Engineer: The target is a DUF2777 domain-containing protein from Bacillaceae, possibly a single domain of it.

Target sequence: MYSSKRADLLLNQKRSYVIGLIEVTNEQYVIYDDMNDELHLLEEIQDNYLEILSPHGWKPGEWLGLGKVKTELGFTSLHCGDTVRIRKRLPIALDEMLKELRDETFMRLIRQLNSLSFSPFDCIYSYNHLLFLKNKVHKKGVSFYQFDNENTICGLQHHFERGVHCSDRFEFTTSLGERGLISSKY

Starting minibinder: GKSERRRKTRVVGTLTADFENAKGEKKRLTVPVEFKTSDPDKIPAIVASITYNFLKAVAFYASQ

Co-folded model of the target and the binder:
């Protein structure tokens, strides 16, 4: 679970939503993601949270099932062809790494990623080595993440240590030769 | 029911390096590689990025 501050930061990241059209077949409600030609089941969306496109912008709502949504203005129904958006999920490996970081390191990591024009929701490959070391007293290793923002690719190395002393070193390298570094010690 | 209209290409592999660090200790670094893409023309760039990142880590550990 993310704190309110971290949750707000993640909700405001670029490319953090899937946008699509409602399709209804045999009483099943799905979101058709035209950009990726994928279907998403409304019964499986995160926190039963979606937003519906209206003439006045995106309106937040709670999915109640059977086509019904509760908004701030009351209950409404979804219809085939309605435009909605839902939150993207982070890959589990990345999500667990972010949750394990101290607040300062988390904020620096996201800011550095954004400064290179990437969002954590751009992650296309993740390998979190720390998750495999949970039974160890002293944990040290490297984890790998790759991001694709539709223009360039960024590689991220996470060198970590957890024991009497804790440290994180994040090394960023983009396909355009941009570089970034975050180092934090405890 | 509704059928899938487009399929993503799944890429699966493993990167392994055996090396000797500065202390003469034999080391092995292994990571799984798995990702999906709807654009197969991106595969070389994605794999190159993952491989480069992996080899940077090998160089780091080899210098230890």
């Amino acid at each position: 679970m993310y704190s309110s501050k971290r949750a707000d930061l993640l909700l405001n990241q670029k490319r953090s939503y899937v946008i699509g059209l409602i399709e209804v077949t045999n009483e099943q409600y799905v979101i058709y993601d035209d950009m990726n030609d994928e279907l998403h089941l409304l019964e499986e969306i995160q926190d039963n949270y979606l937003e519906i496109l209206s003439p006045h912008g995106w309106k937040p709502g709670e999915w109640l099932g059977l086509g019904k949504v509760k908004t701030e203005l009351g209950f409404t129904s979804l219809h085939c062809g309605d435009t909605v958006r839902i939150r993207k999920r982070l890959p589990i490996a990345l999500d667990e790494m972010l949750k394990e970081l101290r607040d300062e390191t988390f904020m620096r990591l996201i800011r550095q990623l954004n400064s290179l024009s990437f969002s954590p929701f751009d992650c296309i490959y993740s390998y979190n080595h720390l998750l495999f070391l949970k039974n160890k007293v002293h944990k040290k290793g490297v984890s790998f993440y790759q991001f694709d923002n539709e223009n360039t690719i960024c590689g991220l190395q996470h060198h970590f240590e957890r024991g009497v002393h804790c440290s994180d070193r994040f090394e960023f390298t983009t396909s355009l030769g941009e570089r970034g570094l975050i180092s934090s010690k405890y | 029911g509704k059928s899938e209209r487009r399929r993503k290409t799944r890429v699966v592999g493993t990167l392994t390096a055996d090396f000797e660090n500065a202390k003469g200790e034999k080391k092995r670094l292994t990571v799984p590689v798995e990702f999906k893409t709807s654009d197969p023309d991106k595969i070389p760039a994605i794999v190159a990025s993952i491989t480069y990142n992996f080899l940077k880590a090998v160089a780091f550990y080899a210098s230890q």

Analyst: Every structure and binding outcome here is a computational prediction, not a measurement.

Engineer: Quick sanity check on binder swap V31M: gain, loss, or wash?

Analyst: A large predicted loss. V31, on the binder's second strand, rests against target Y127 and F144. Methionine keeps F144 but trades Y127 for Y125, which binder I50 stops touching. The longer chain probably disturbs a close fit.

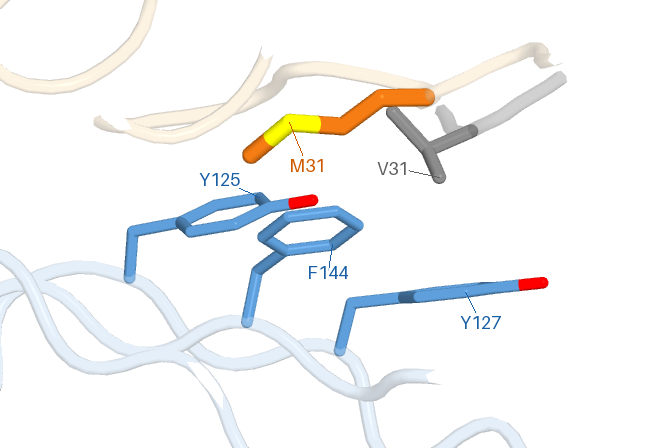
V31M near target Y125, Y127 and F144, with the old side chain gray, the new one orange and target residues blue. Here and below, any dashes link polar atoms that lie close in one sampled model; the description keeps to bonds found in a majority of the models.

Engineer: What verdict would you give V31A with I50A?

Analyst: Strongly unfavourable; predicted binding drops. A31 still reaches target Y127 and F144, but helix position 50 gives up its packing against target Y125 and Q146, and the binder repositions. Two smaller side chains may leave a cavity, though neither can be blamed alone.

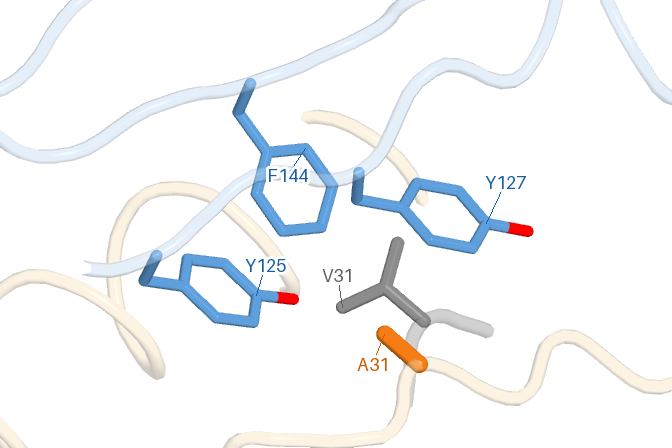
V31A with target Y125, Y127 and F144.

Engineer: My colleague thinks I50Y with A57V binds more poorly than the parent sequence. Is that true?

Analyst: Yes, far more poorly in the prediction, which finds no reliable binding arrangement. In the parent sequence, I50 meets target Y125 and Q146, and A57, further along the helix, meets target V142 and F144. Either enlargement could cause crowding.

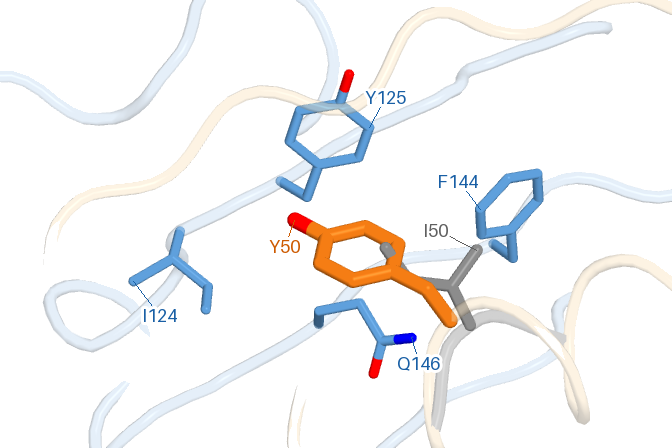
I50Y with target I124, Y125, F144 and Q146.

Engineer: Gain, loss, or wash for F35Q?

Analyst: A predicted loss. F35, on the second strand, only grazes target I124. Glutamine contacts target Y125 and hydrogen-bonds to Q146, but binder N53 loses hydrogen bonds to target L156 and Q157. The new bond apparently doesn't repay that disruption.

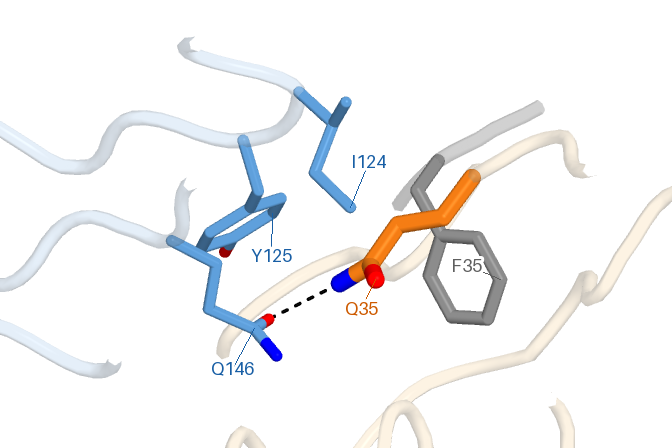
F35Q with target I124, Y125 and Q146.

Engineer: Your verdict on N53V?

Analyst: Neutral; predicted binding is flat. Valine keeps this helix position's packing against target F144, G155 and Q157 but drops the hydrogen bonds to L156 and Q157. Those bonds seem dispensable while the space stays filled.

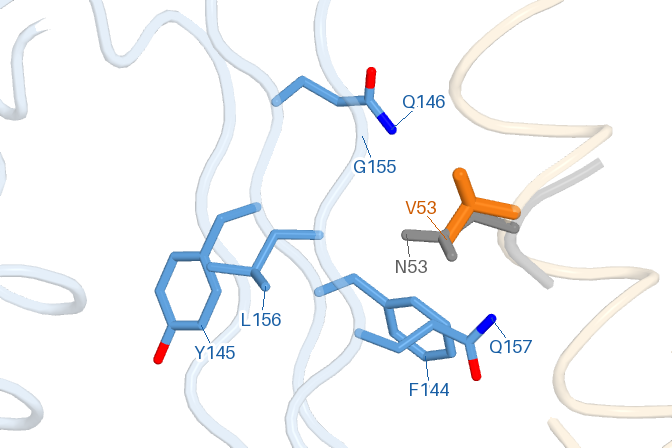
N53V with target F144, G155, L156 and Q157.

Engineer: Is my colleague right that K56Q weakens binding?

Analyst: No, it is predicted to bind more strongly, and becomes the parent sequence. On the helix, K56 forms a salt bridge with target E171 and a hydrogen bond with T173, but sits near positively charged R179. Neutral glutamine lies against target Q157 instead, and the binder resettles, bringing its F54 onto target F144. Relief of charge repulsion may outweigh the lost bonds.

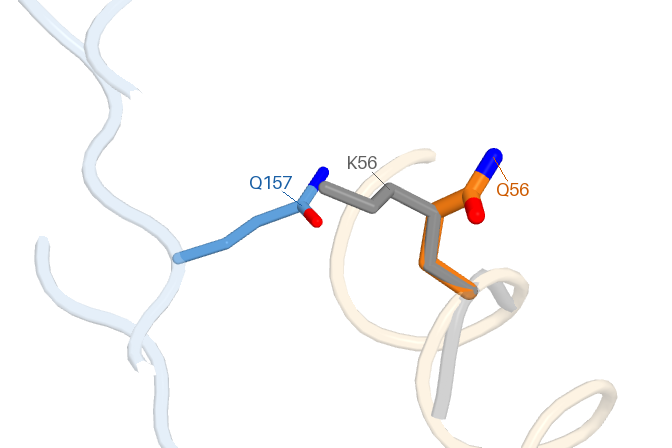
K56Q with target Q157, the old binder overlaid on the new pose.

Engineer: Quick check on F60L: gain, loss, or wash?

Analyst: A predicted wash. Late in the helix, F60 covers target K140, G141 and V142. Leucine keeps G141 and V142, suggesting that a smaller hydrophobic side chain suffices.

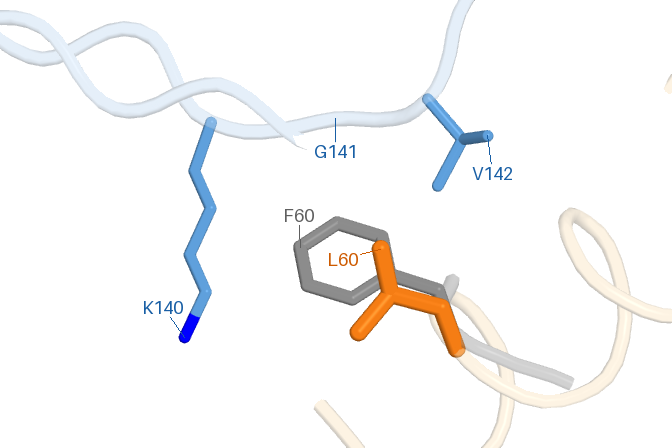
F60L with target K140, G141 and V142.

Engineer: How would you judge E34D with K42L?

Analyst: Neutral; computed binding holds level. Strand position 34 only brushes target I124 and Y125 either way. Early in the helix, leucine exchanges K42's salt bridge to target D148 for packing against T152 and I153. Binder T37 gains a hydrogen bond to D148, perhaps compensating.

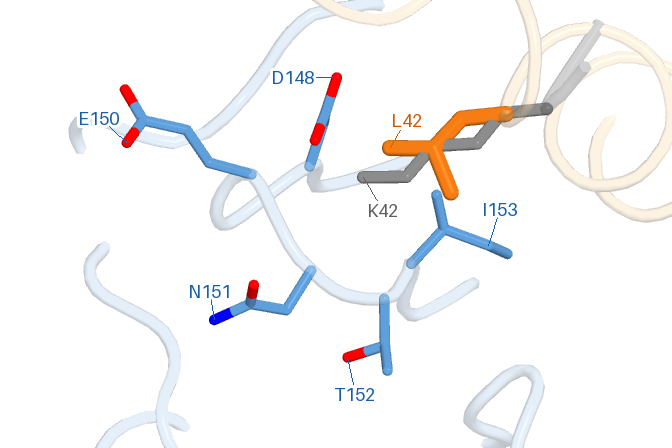
K42L with target D148, T152 and I153.

Engineer: My colleague expects the N53H mutant to bind more poorly. Your opinion?

Analyst: No, predicted binding improves, so this is the new parent sequence. Histidine keeps asparagine's contact with target F144 and hydrogen bond to Q157, adding contact with G155 and a backbone hydrogen bond to Q157. Its ring may fill the site better than asparagine or valine while still offering polar atoms.

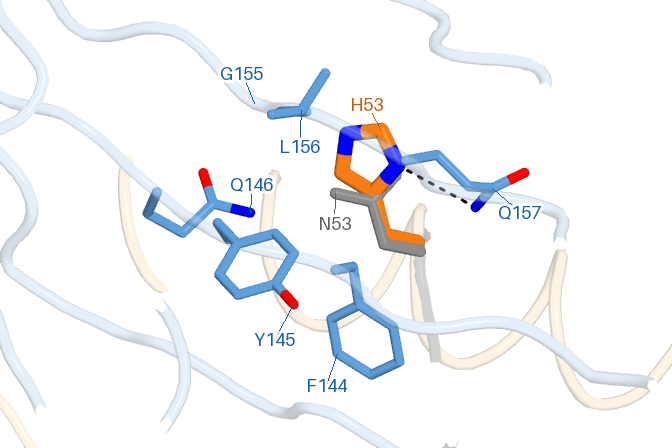
N53H with target F144, G155 and Q157.

Engineer: And K42L by itself: gain, loss, or wash?

Analyst: A predicted loss. Leucine touches target I153 but gives up the D148 salt bridge, and this time binder T37 gains no compensating bond. The earlier neutral mutant included E34D and preceded N53H, so the charge's value seems to depend on context.

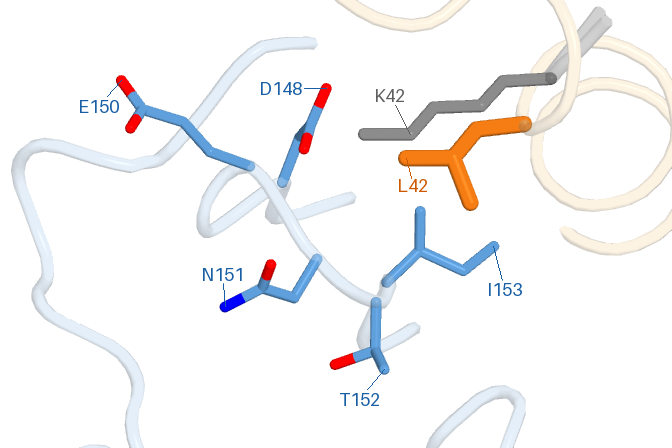
K42L with target D148 and I153.

Engineer: What is the verdict on A45S?

Analyst: Neutral; predicted binding is unchanged. Both residues merely skim target I153 from the helix, so the added hydroxyl probably has little to do.

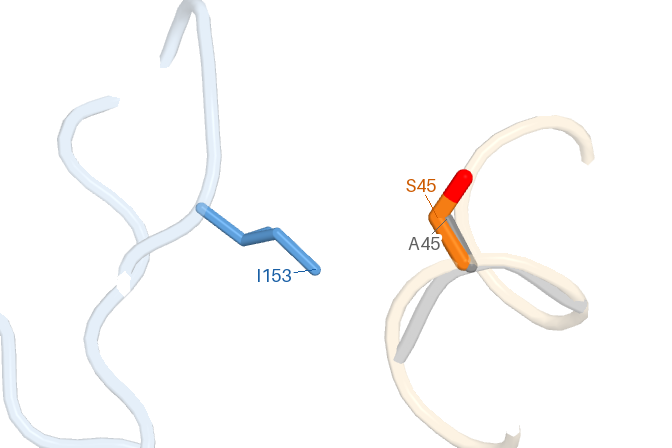
A45S with target I153.

Engineer: Does L29M with V33I bind more poorly, as my colleague suspects?

Analyst: No, predicted binding is comparable. Both sit on the second strand. Position 29 goes from grazing target Y127 to grazing V142, and 33 stays marginal beside target Y125. Binder Y52 gains a hydrogen bond to target R179 and binder P32 meets target Y127, while binder F60 loses contacts, perhaps evening things out.

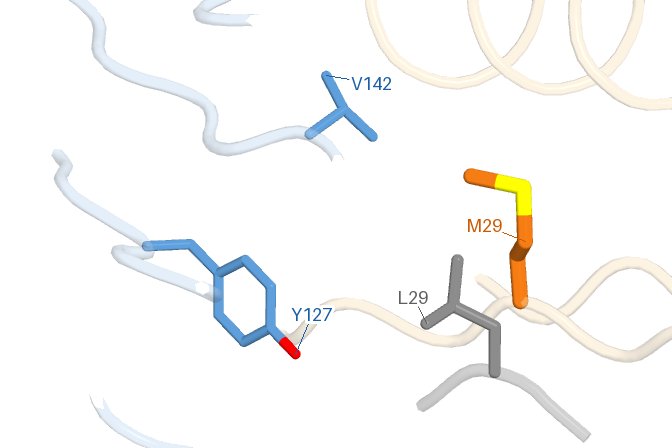
L29M with target Y127 and V142.

Engineer: Sanity check on K36V: gain, loss, or wash?

Analyst: A wash in the prediction. This strand lysine now only brushes target E38 and I124, and valine makes no lasting contact, so there is apparently little to lose.

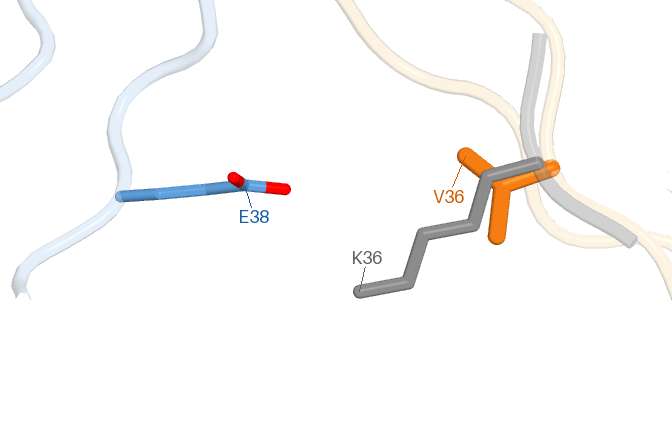
K36V with target E38.

Engineer: What verdict for F35M with I50L?

Analyst: Unfavourable; predicted binding falls. Methionine loses F35's faint contact with target I124. Leucine keeps target Y125 and Q146 and adds F144, but the binder moves and its I46 leaves target I153. Side-chain shape may matter as much as hydrophobicity, though either swap could be responsible.

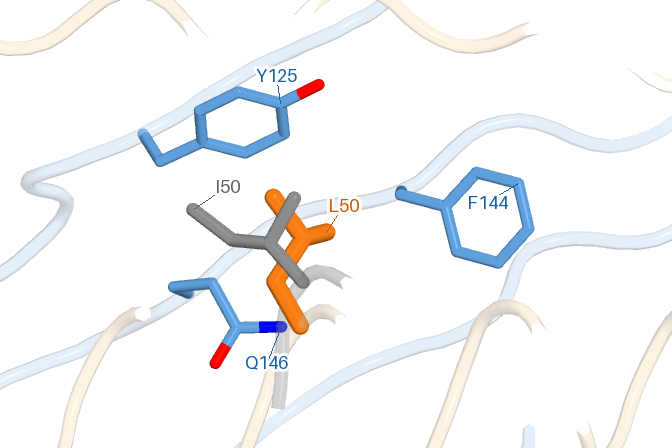
I50L with target Y125, F144 and Q146.

Engineer: My colleague says V31G binds more poorly than the parent sequence. True?

Analyst: Your colleague is right; the predicted loss is large. Valine's packing against target Y127 and F144 dwindles to faint contact with Y125 and Y127. Glycine also tends to destabilise strands. Since methionine fares badly too, the site seems to suit valine's size and branching.

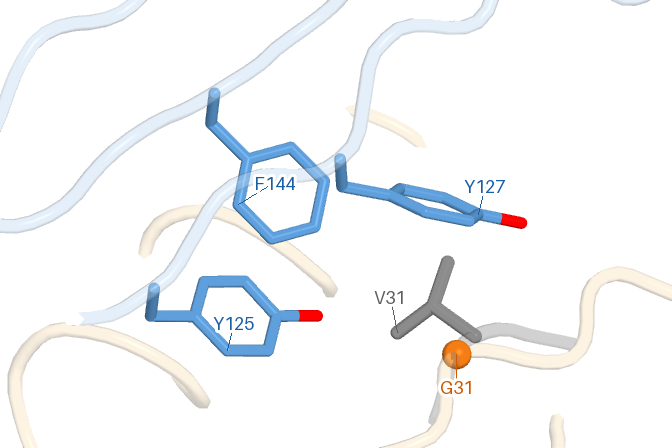
V31G with target Y125, Y127 and F144.

Engineer: L29F with A59D: gain, loss, or wash?

Analyst: A predicted gain, and both swaps enter the parent sequence. Strand position 29 loses its slight contact with target Y127, and helix position 59 has no steady contact before or after. Binder H53 gains a hydrogen bond to target G155's backbone but loses its backbone bond to Q157. Binder P32 meets target Y127 and binder Y52 bonds to target R179, as in the neutral L29M with V33I mutant. The contacts don't explain the gain, and neither swap can take sole credit.

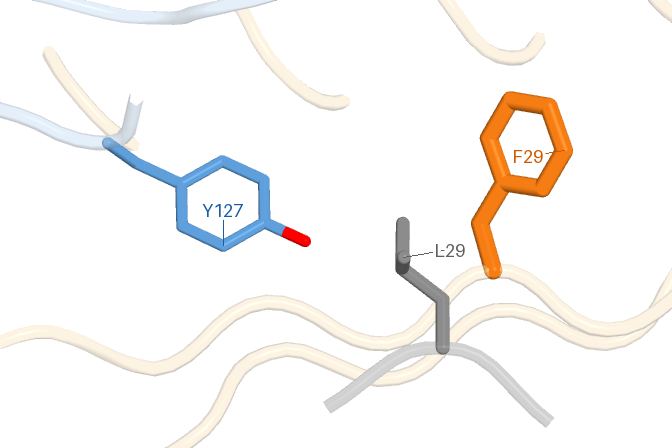
L29F with target Y127.

Engineer: How would you rate A57V alone?

Analyst: Strongly unfavourable; predicted binding goes down. Valine touches target V142 and F144 just as alanine does, but the binder is displaced, losing the P32 and Y52 contacts just gained. There is probably room only for a small side chain, which also fits the earlier result with I50Y.

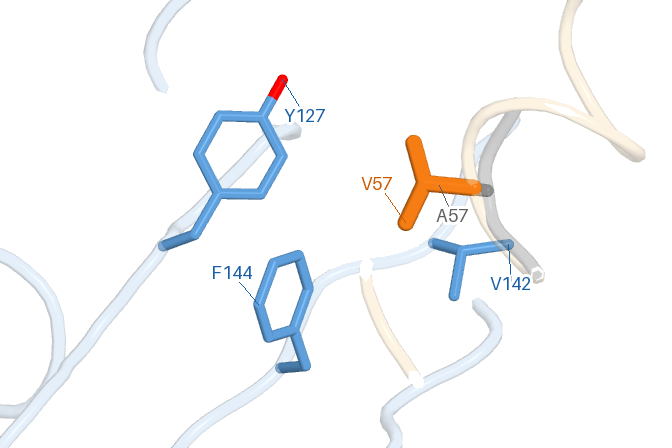
A57V with target Y127, V142 and F144, the old binder overlaid on the new pose.

Engineer: Which design comes out best overall?

Analyst: The one carrying L29F, N53H, K56Q and A59D. It is predicted to bind far better than the start, with a confidently modelled interface.

Final sequence: GKSERRRKTRVVGTLTADFENAKGEKKRFTVPVEFKTSDPDKIPAIVASITYHFLQAVDFYASQ

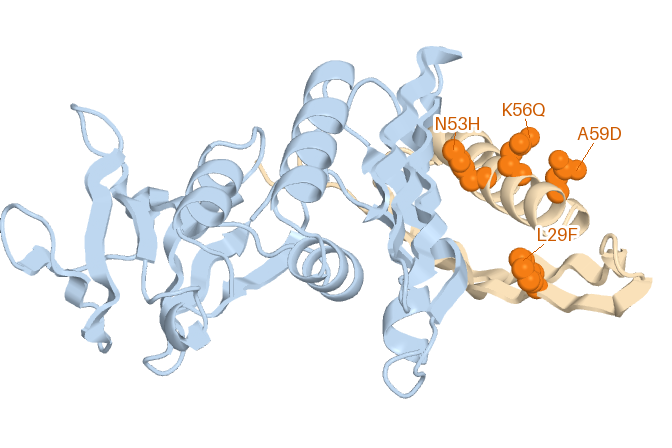
The final complex, with the target pale blue, the binder pale orange and side chains that differ from the start as orange spheres.

Engineer: So what does this target want from a binder?

Analyst: The predictions favour a strand and helix fitted closely against the target's strands. Keep binder V31 against target Y127 and F144, and binder P32 beside target Y127 with its backbone bond to Y125. On the helix, keep I46 against target I124 and I153, and I50 against target Y125 and Q146, although neither is swapped alone. Position 57 should stay small over target V142 and F144, which binder Y61 and F54 respectively also touch.

Among polar positions, they favour histidine at 53 near target G155 and Q157, neutral glutamine at 56, and lysine at 42 opposite target D148. F29 and D59 are supported only as a pair, while 36, 45 and 60 tolerate the swaps tried. Avoid resizing 31, enlarging 57, making 35 polar, or restoring the positive charge at 56 near target R179.